Our target is the large ribosomal subunit protein uL18: MSITTPEQRRLKRRRRVRAKVRGTAERPRISVFRSNRGIAAQLVDDDAGRTLAAVQWTEPELRELKKAEQSTKAGELLAQRAKAAGIERAVFDRGGYQYHGRVKAFADGVREGGIAV

Our starting design is an 88-residue minibinder: SEEEVKLQLETVNYIFEHMKEQKADIEKGIKEGKFTKEDEKELDPIVVKHMEYAKKVYNAKSEEERNYWMKKIFKIFRELREFLEERQ

Predicted structure:
Amino acid sequence: MSITTPEQRRLKRRRRVRAKVRGTAERPRISVFRSNRGIAAQLVDDDAGRTLAAVQWTEPELRELKKAEQSTKAGELLAQRAKAAGIERAVFDRGGYQYHGRVKAFADGVREGGIAV
Amino acid sequence: SEEEVKLQLETVNYIFEHMKEQKADIEKGIKEGKFTKEDEKELDPIVVKHMEYAKKVYNAKSEEERNYWMKKIFKIFRELREFLEERQ
């Protein structure tokens, strides 16, 4: 049984679309995907169309971890790569994003790695 | 740079693989009553746009052209993520 109706889903999408976050070279956007298989993320400069750093669950360092550990480690790893690229701060993309579970663990990992979010 | 090109192409590929996973999950879930045909209809144009733009990224002949199409890829990426979050 569906938890939400098509009308309710459409209304939610309208609200989320209006609140768009943009990344820049100095403060890139953290774009995160969570799937049944794992988590991936990129640091994006939307103005330039550039990817400044990335992390994927398929990487050797991440792929054998349990999903909760994987999410935290992926965040830490992205932060390490961001710092290596000279990036000290980022903005989380909260458009259609719900802040709980594995996504929260990922965000916590980014902060633990020293990136101001 | 060659490293950025690698990151860009990996991003494009990751998004495509994720779209394939979601399409399969939706098709299976329709039979189980978890998703509707409207959900599939909403995903299809996102996938089509990604495939079109991905070809442009792979075929780009300059960094400027590739970055231009990557901007569009990132908009599709945001659309896909919003689609998925709505259904969780």

The site centres on the target's strands, where F33, V44 and T51 meet binder helices 1 and 3. Beside them lie a loop around target G49 and an arginine-rich target helix. Every structure and binding change here comes from computation, and none is measured. Each variant is built on, and compared with, the best design so far, which we call the template.

## E86Q

Relative to the template, E86Q probably binds about the same. In helix 3, E86 touches target R13 and forms a salt bridge with R16. Neutral glutamine keeps only the R13 contact, while binder E82 pairs with target K20, perhaps compensating. We keep E86.

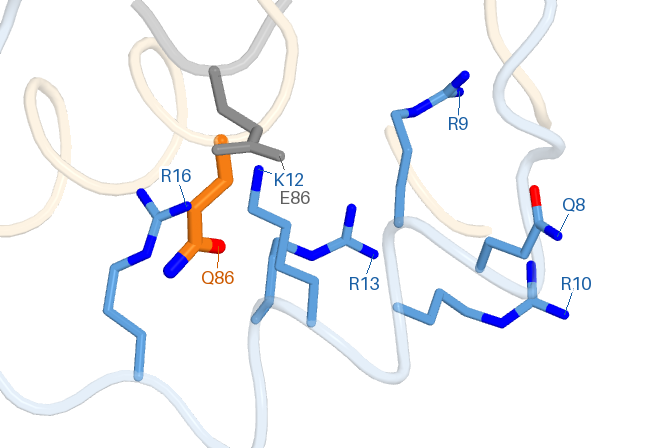
E86Q near target R13 and R16, with the old side chain gray, the new one orange and target residues blue. Here and below, any dashes link polar atoms that lie close in one sampled model; the discussion ignores those that don't recur across predictions.

## E86D

E86D leaves predicted affinity about as it is. The shorter acid trades target R13 and R16 for L11 and salt bridges with R15 and R18. This helix seems to offer alternative partners, with no single pairing essential. The template stands.

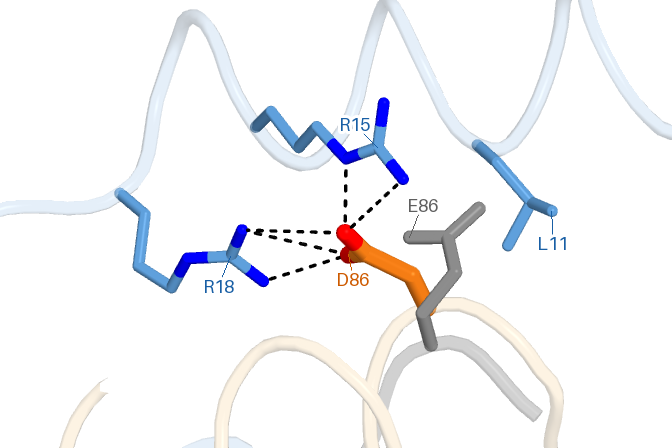
E86D with target L11, R15 and R18, the old binder overlaid on the new pose.

## E4Q

The E4Q variant shows improved predicted binding. In helix 1, E4 forms a salt bridge with target R50. Glutamine still rests against R50 and adds a hydrogen bond to the target's T51 backbone. Binder T11 also bonds to T51, and binder E63 takes over the salt bridge. The amide, which can donate hydrogen bonds, plausibly suits this strand better. This becomes the template.

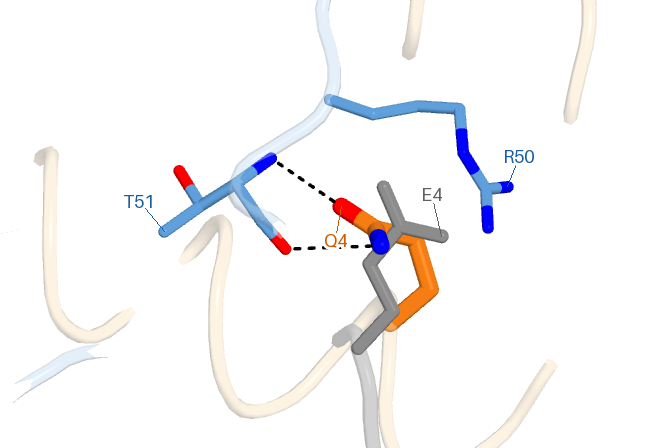
E4Q beside target R50 and T51.

## H18R and E21L

Together, H18R and E21L render the binder far less potent in predicted binding. In helix 1, H18 leans on target F33, and E21 grazes F33, S35 and R37. The variant cannot be placed reliably, so contacts cannot explain the loss. Neither edit stays.

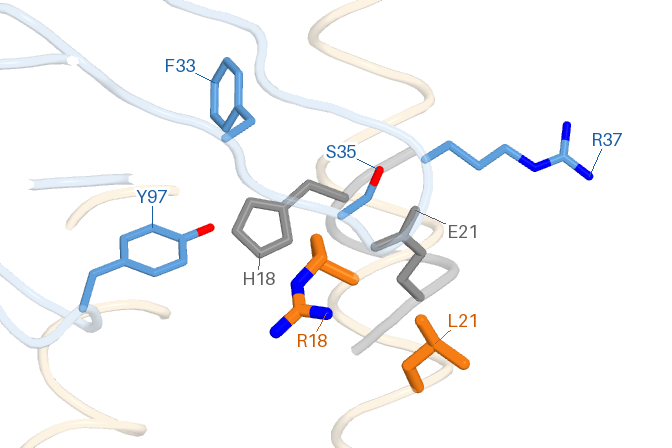
H18R and E21L with target F33, S35, R37 and Y97.

## R78W

With R78W, we expect a complex about as stable as before. In helix 3, R78 bonds to the target's V21 backbone and pairs with D46, but sits near positive R29. Tryptophan instead lies against target K20, V21 and R29. Added packing and relieved repulsion may offset the lost polar bonds. We keep arginine.

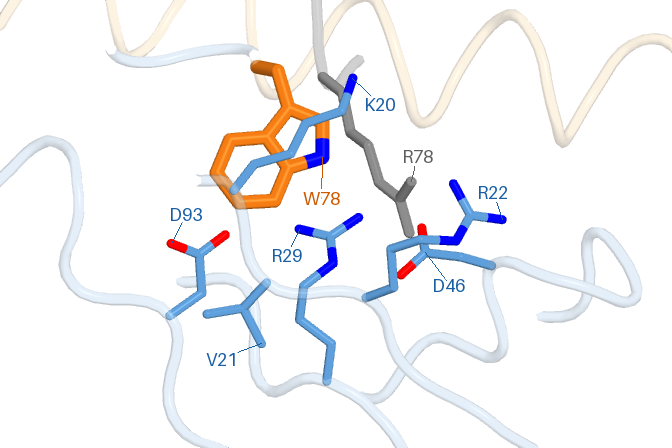
R78W among target K20, V21, R29 and D46.

## E63R

Compared with the template, E63R probably binds much the same. Reversing this helix 3 charge removes the salt bridge to target R50, and arginine finds no lasting partner. The bridge apparently contributes little. E63 remains.

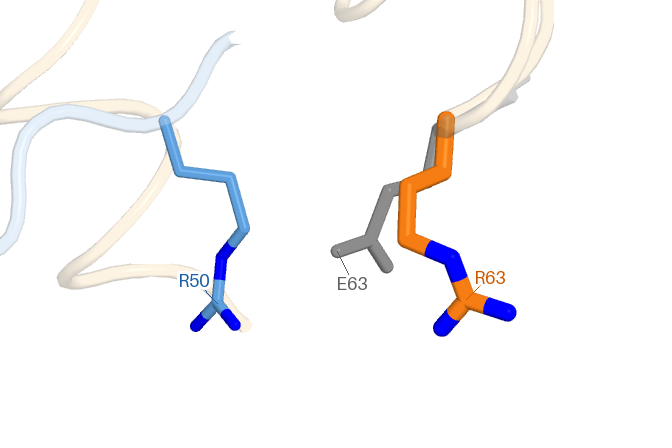
E63R with target R50.

## F74E

F74E greatly weakens predicted affinity. From helix 3, the phenylalanine ring covers target V44, G49 and R50. Glutamate instead pairs with target R29, hydrogen-bonds to S31 and Q42, and touches F33, while binder Q4, L7 and Q8 each lose a contact. The new polar bonds apparently cannot replace the ring's packing. We keep F74.

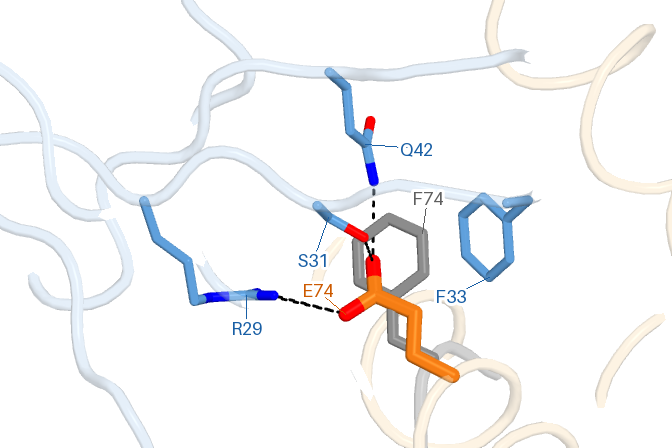
F74E with target R29, S31, F33 and Q42, the old binder overlaid on the new pose.

## F74S

The F74S variant shows sharply reduced binding in the model. Little serine leaves the ring's patch and only brushes target S31 and F33. The binder shifts, gaining contacts with target S35 and R37, while its Q4 and L7 let go of target T51. Both replacements suggest that a bulky nonpolar group here also steadies helix 1. The template stands.

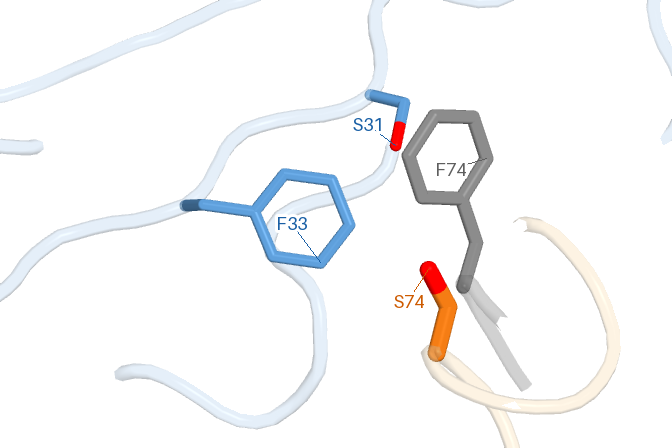
F74S with target S31 and F33, the old binder overlaid on the new pose.

## M70V and K71R

M70V with K71R makes for a less potent binder, by prediction. Before and after, these helix 3 positions touch the target loop at A48 and G49. However, the pose moves, and binder R78 loses its salt bridge to target D46. That may contribute, though we cannot separate the edits. Both are dropped.

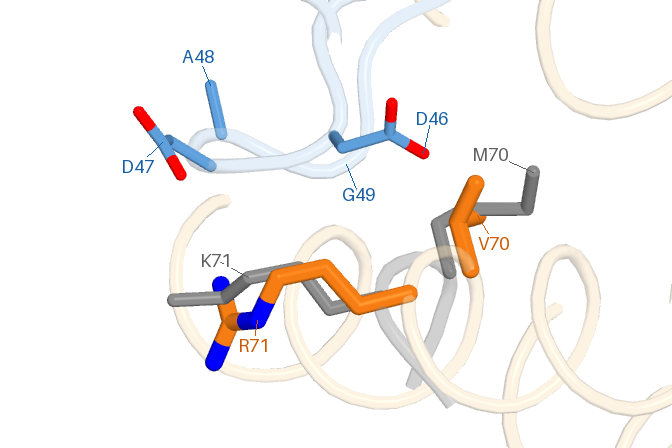
M70V and K71R beside target D46 through G49.

## E63D

If the binder acquires E63D, the modelled complex is about as stable as before. Aspartate keeps the charge but loses the bridge to target R50, presumably through shorter reach. As with arginine, that pairing looks dispensable. The template is unchanged.

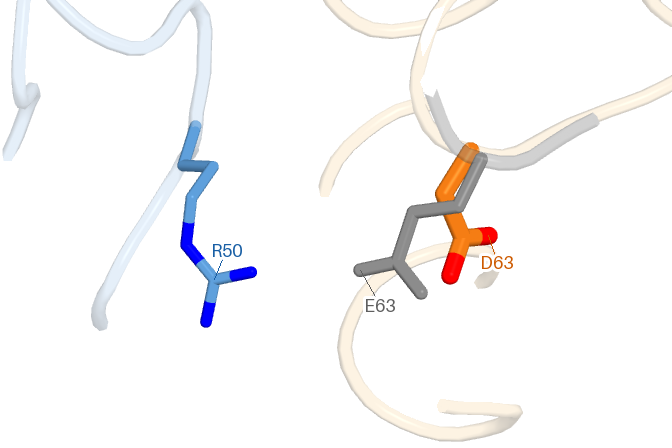
E63D with target R50.

## K71H and F77Y

Relative to the template, K71H with F77Y is predicted to bind far worse. In helix 3, K71 lies along target A48 and G49, while F77 skims S31 and Q42. No dependable arrangement emerges for the variant, leaving the cause open. We take neither edit.

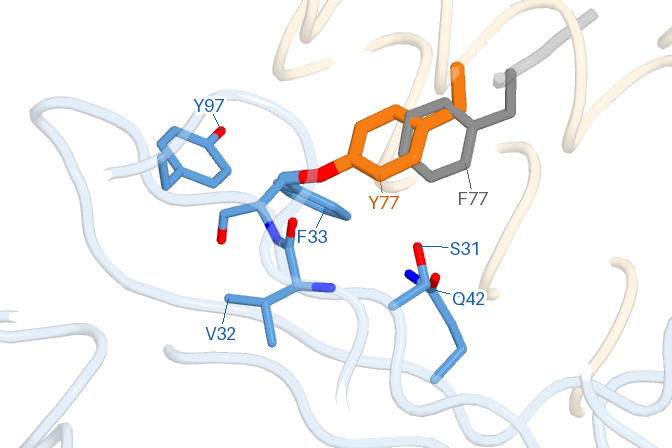
F77Y near target S31, F33, Q42 and Y97.

## E42D and N67Y

Combining E42D and N67Y severely weakens computed affinity. E42, in helix 2, has no consistent partner in this template, and N67, in helix 3, just reaches target A48, G49 and R50. Tyrosine might crowd that loop, but the variant's placement is too uncertain to tell. Both are set aside.

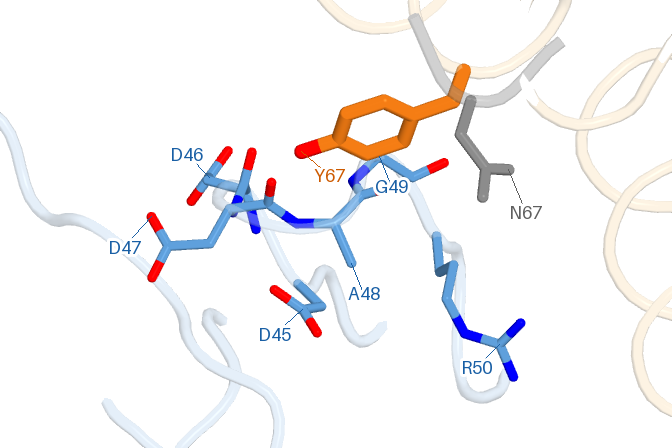
N67Y beside target D45 through R50, the variant overlaid on the earlier design's pose.

## Q8L and F77A

The variant with Q8L and F77A shows greatly reduced predicted binding. In helix 1, Q8 hydrogen-bonds to the target's G49 backbone, which leucine's side chain cannot do. The binder docks differently, with L8 against target Q42 and T51, and A77 against target F33. Either the lost bond or the lost ring could matter. The template stands.

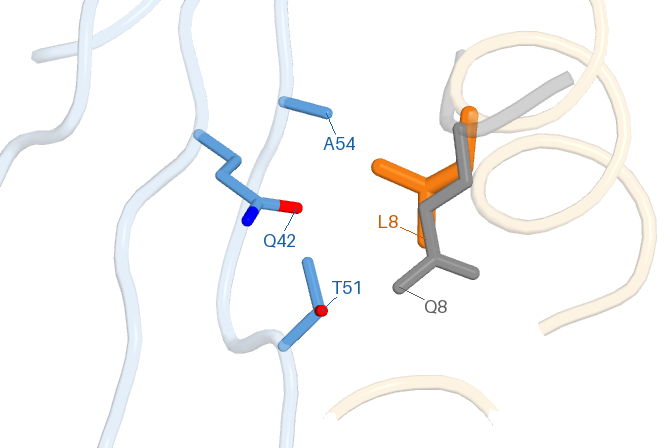
Q8L with target Q42, T51 and A54, the old binder overlaid on the new pose.

## Y14M and P45E

Y14M and P45E render the binder far more potent in predicted binding. In helix 1, methionine retains tyrosine's contacts with target F33, Q42 and Q56, giving up A40. In helix 2, where proline had no regular partner, glutamate forms a salt bridge with target R10. Binder E21 also pairs with target R37, and binder R78 switches from target D46 to D93.

A flexible side chain may fit the strands better, and an acid complements the arginine-rich helix, but neither edit is tested alone. Both enter the template.

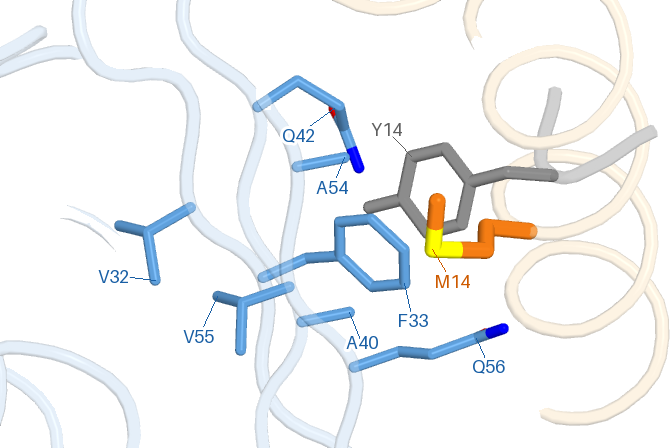
Y14M among target F33, A40, Q42 and Q56.

## K71R and F83A

Given K71R and F83A, we expect a complex about as stable as the new template's. Arginine stays against target D47 and A48 but loses lysine's backbone bond to D47. Further along helix 3, alanine gives up the ring's contact with target R13. The pose shifts, and gains and losses elsewhere may balance. Neither edit is kept.

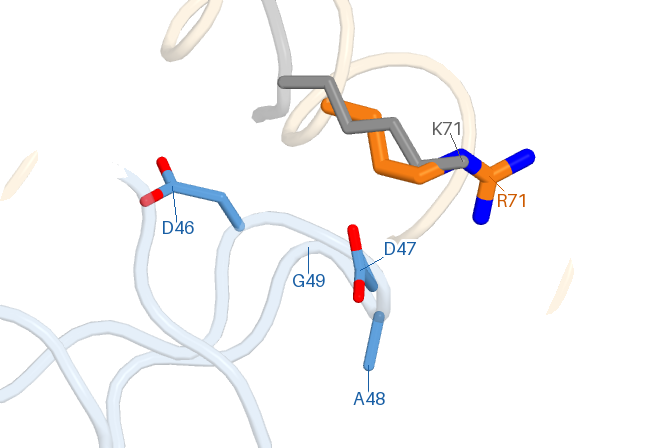
K71R beside target D46 through G49.

## L7F

Against the template, L7F is predicted to bind far worse. In helix 1, leucine fits against target T51 and A53, whereas phenylalanine meets T51 and A54. Binder T11 loses its bond to target T51, and binder E21 its bonds to target S35 and R37. The larger ring may disturb how the helix sits. We keep leucine.

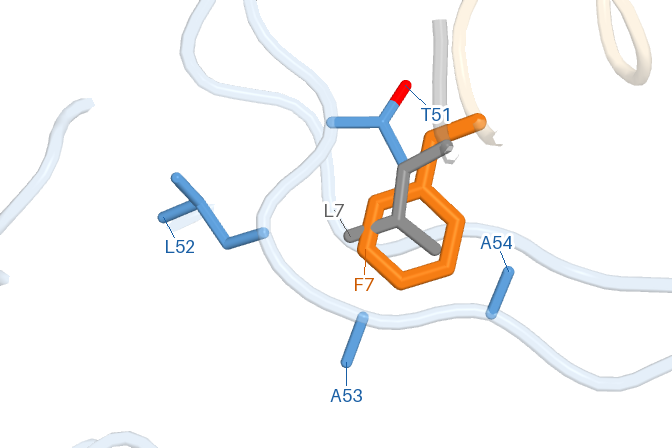
L7F along target T51 through A54.

## L7V

L7V weakens predicted affinity. The shorter valine touches target T51 but no longer reaches A53. With both larger and smaller side chains faring worse, this spot appears sensitive to size and shape. L7 stays.

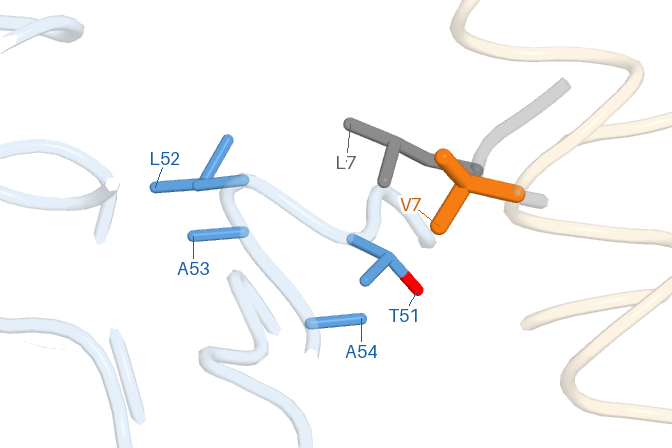
L7V along target T51 through A54.

## The overall best

The best design carries E4Q, Y14M and P45E, and is predicted to bind far better than the start, with a confidently modelled interface: SEEQVKLQLETVNMIFEHMKEQKADIEKGIKEGKFTKEDEKELDEIVVKHMEYAKKVYNAKSEEERNYWMKKIFKIFRELREFLEERQ

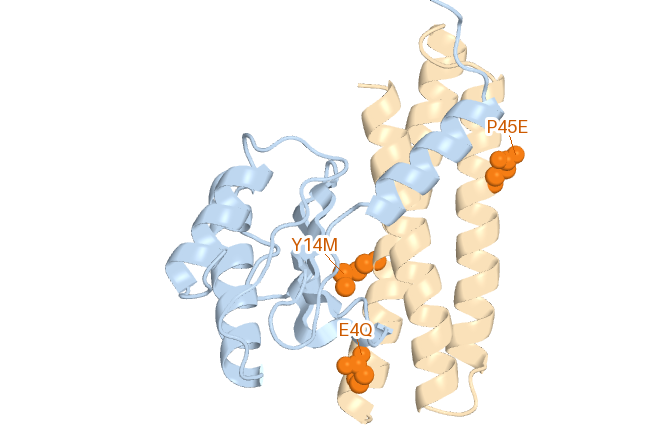
The final complex, with the target pale blue, the binder pale orange and side chains that differ from the start as orange spheres.

So what does this target want? The predictions favor well-fitted nonpolar side chains on its strands: phenylalanine at binder position 74, over target V44 and G49, and leucine at 7, against target T51 and A53. Around them, they favor hydrogen bonders, notably glutamine at 4, with binder Q8 and T11 bonding nearby. They also favor, as a pair, methionine at 14 beside target F33 and glutamate at 45 facing target R10.

Binder positions 63, 78 and 86 tolerate the replacements tried, so a salt bridge need not be important just because we can see it. The predictions argue against a small polar or acidic residue at 74, and against resizing L7. They also suggest care around binder Q8, H18, E21, N67 and F77, although that evidence comes only from paired edits.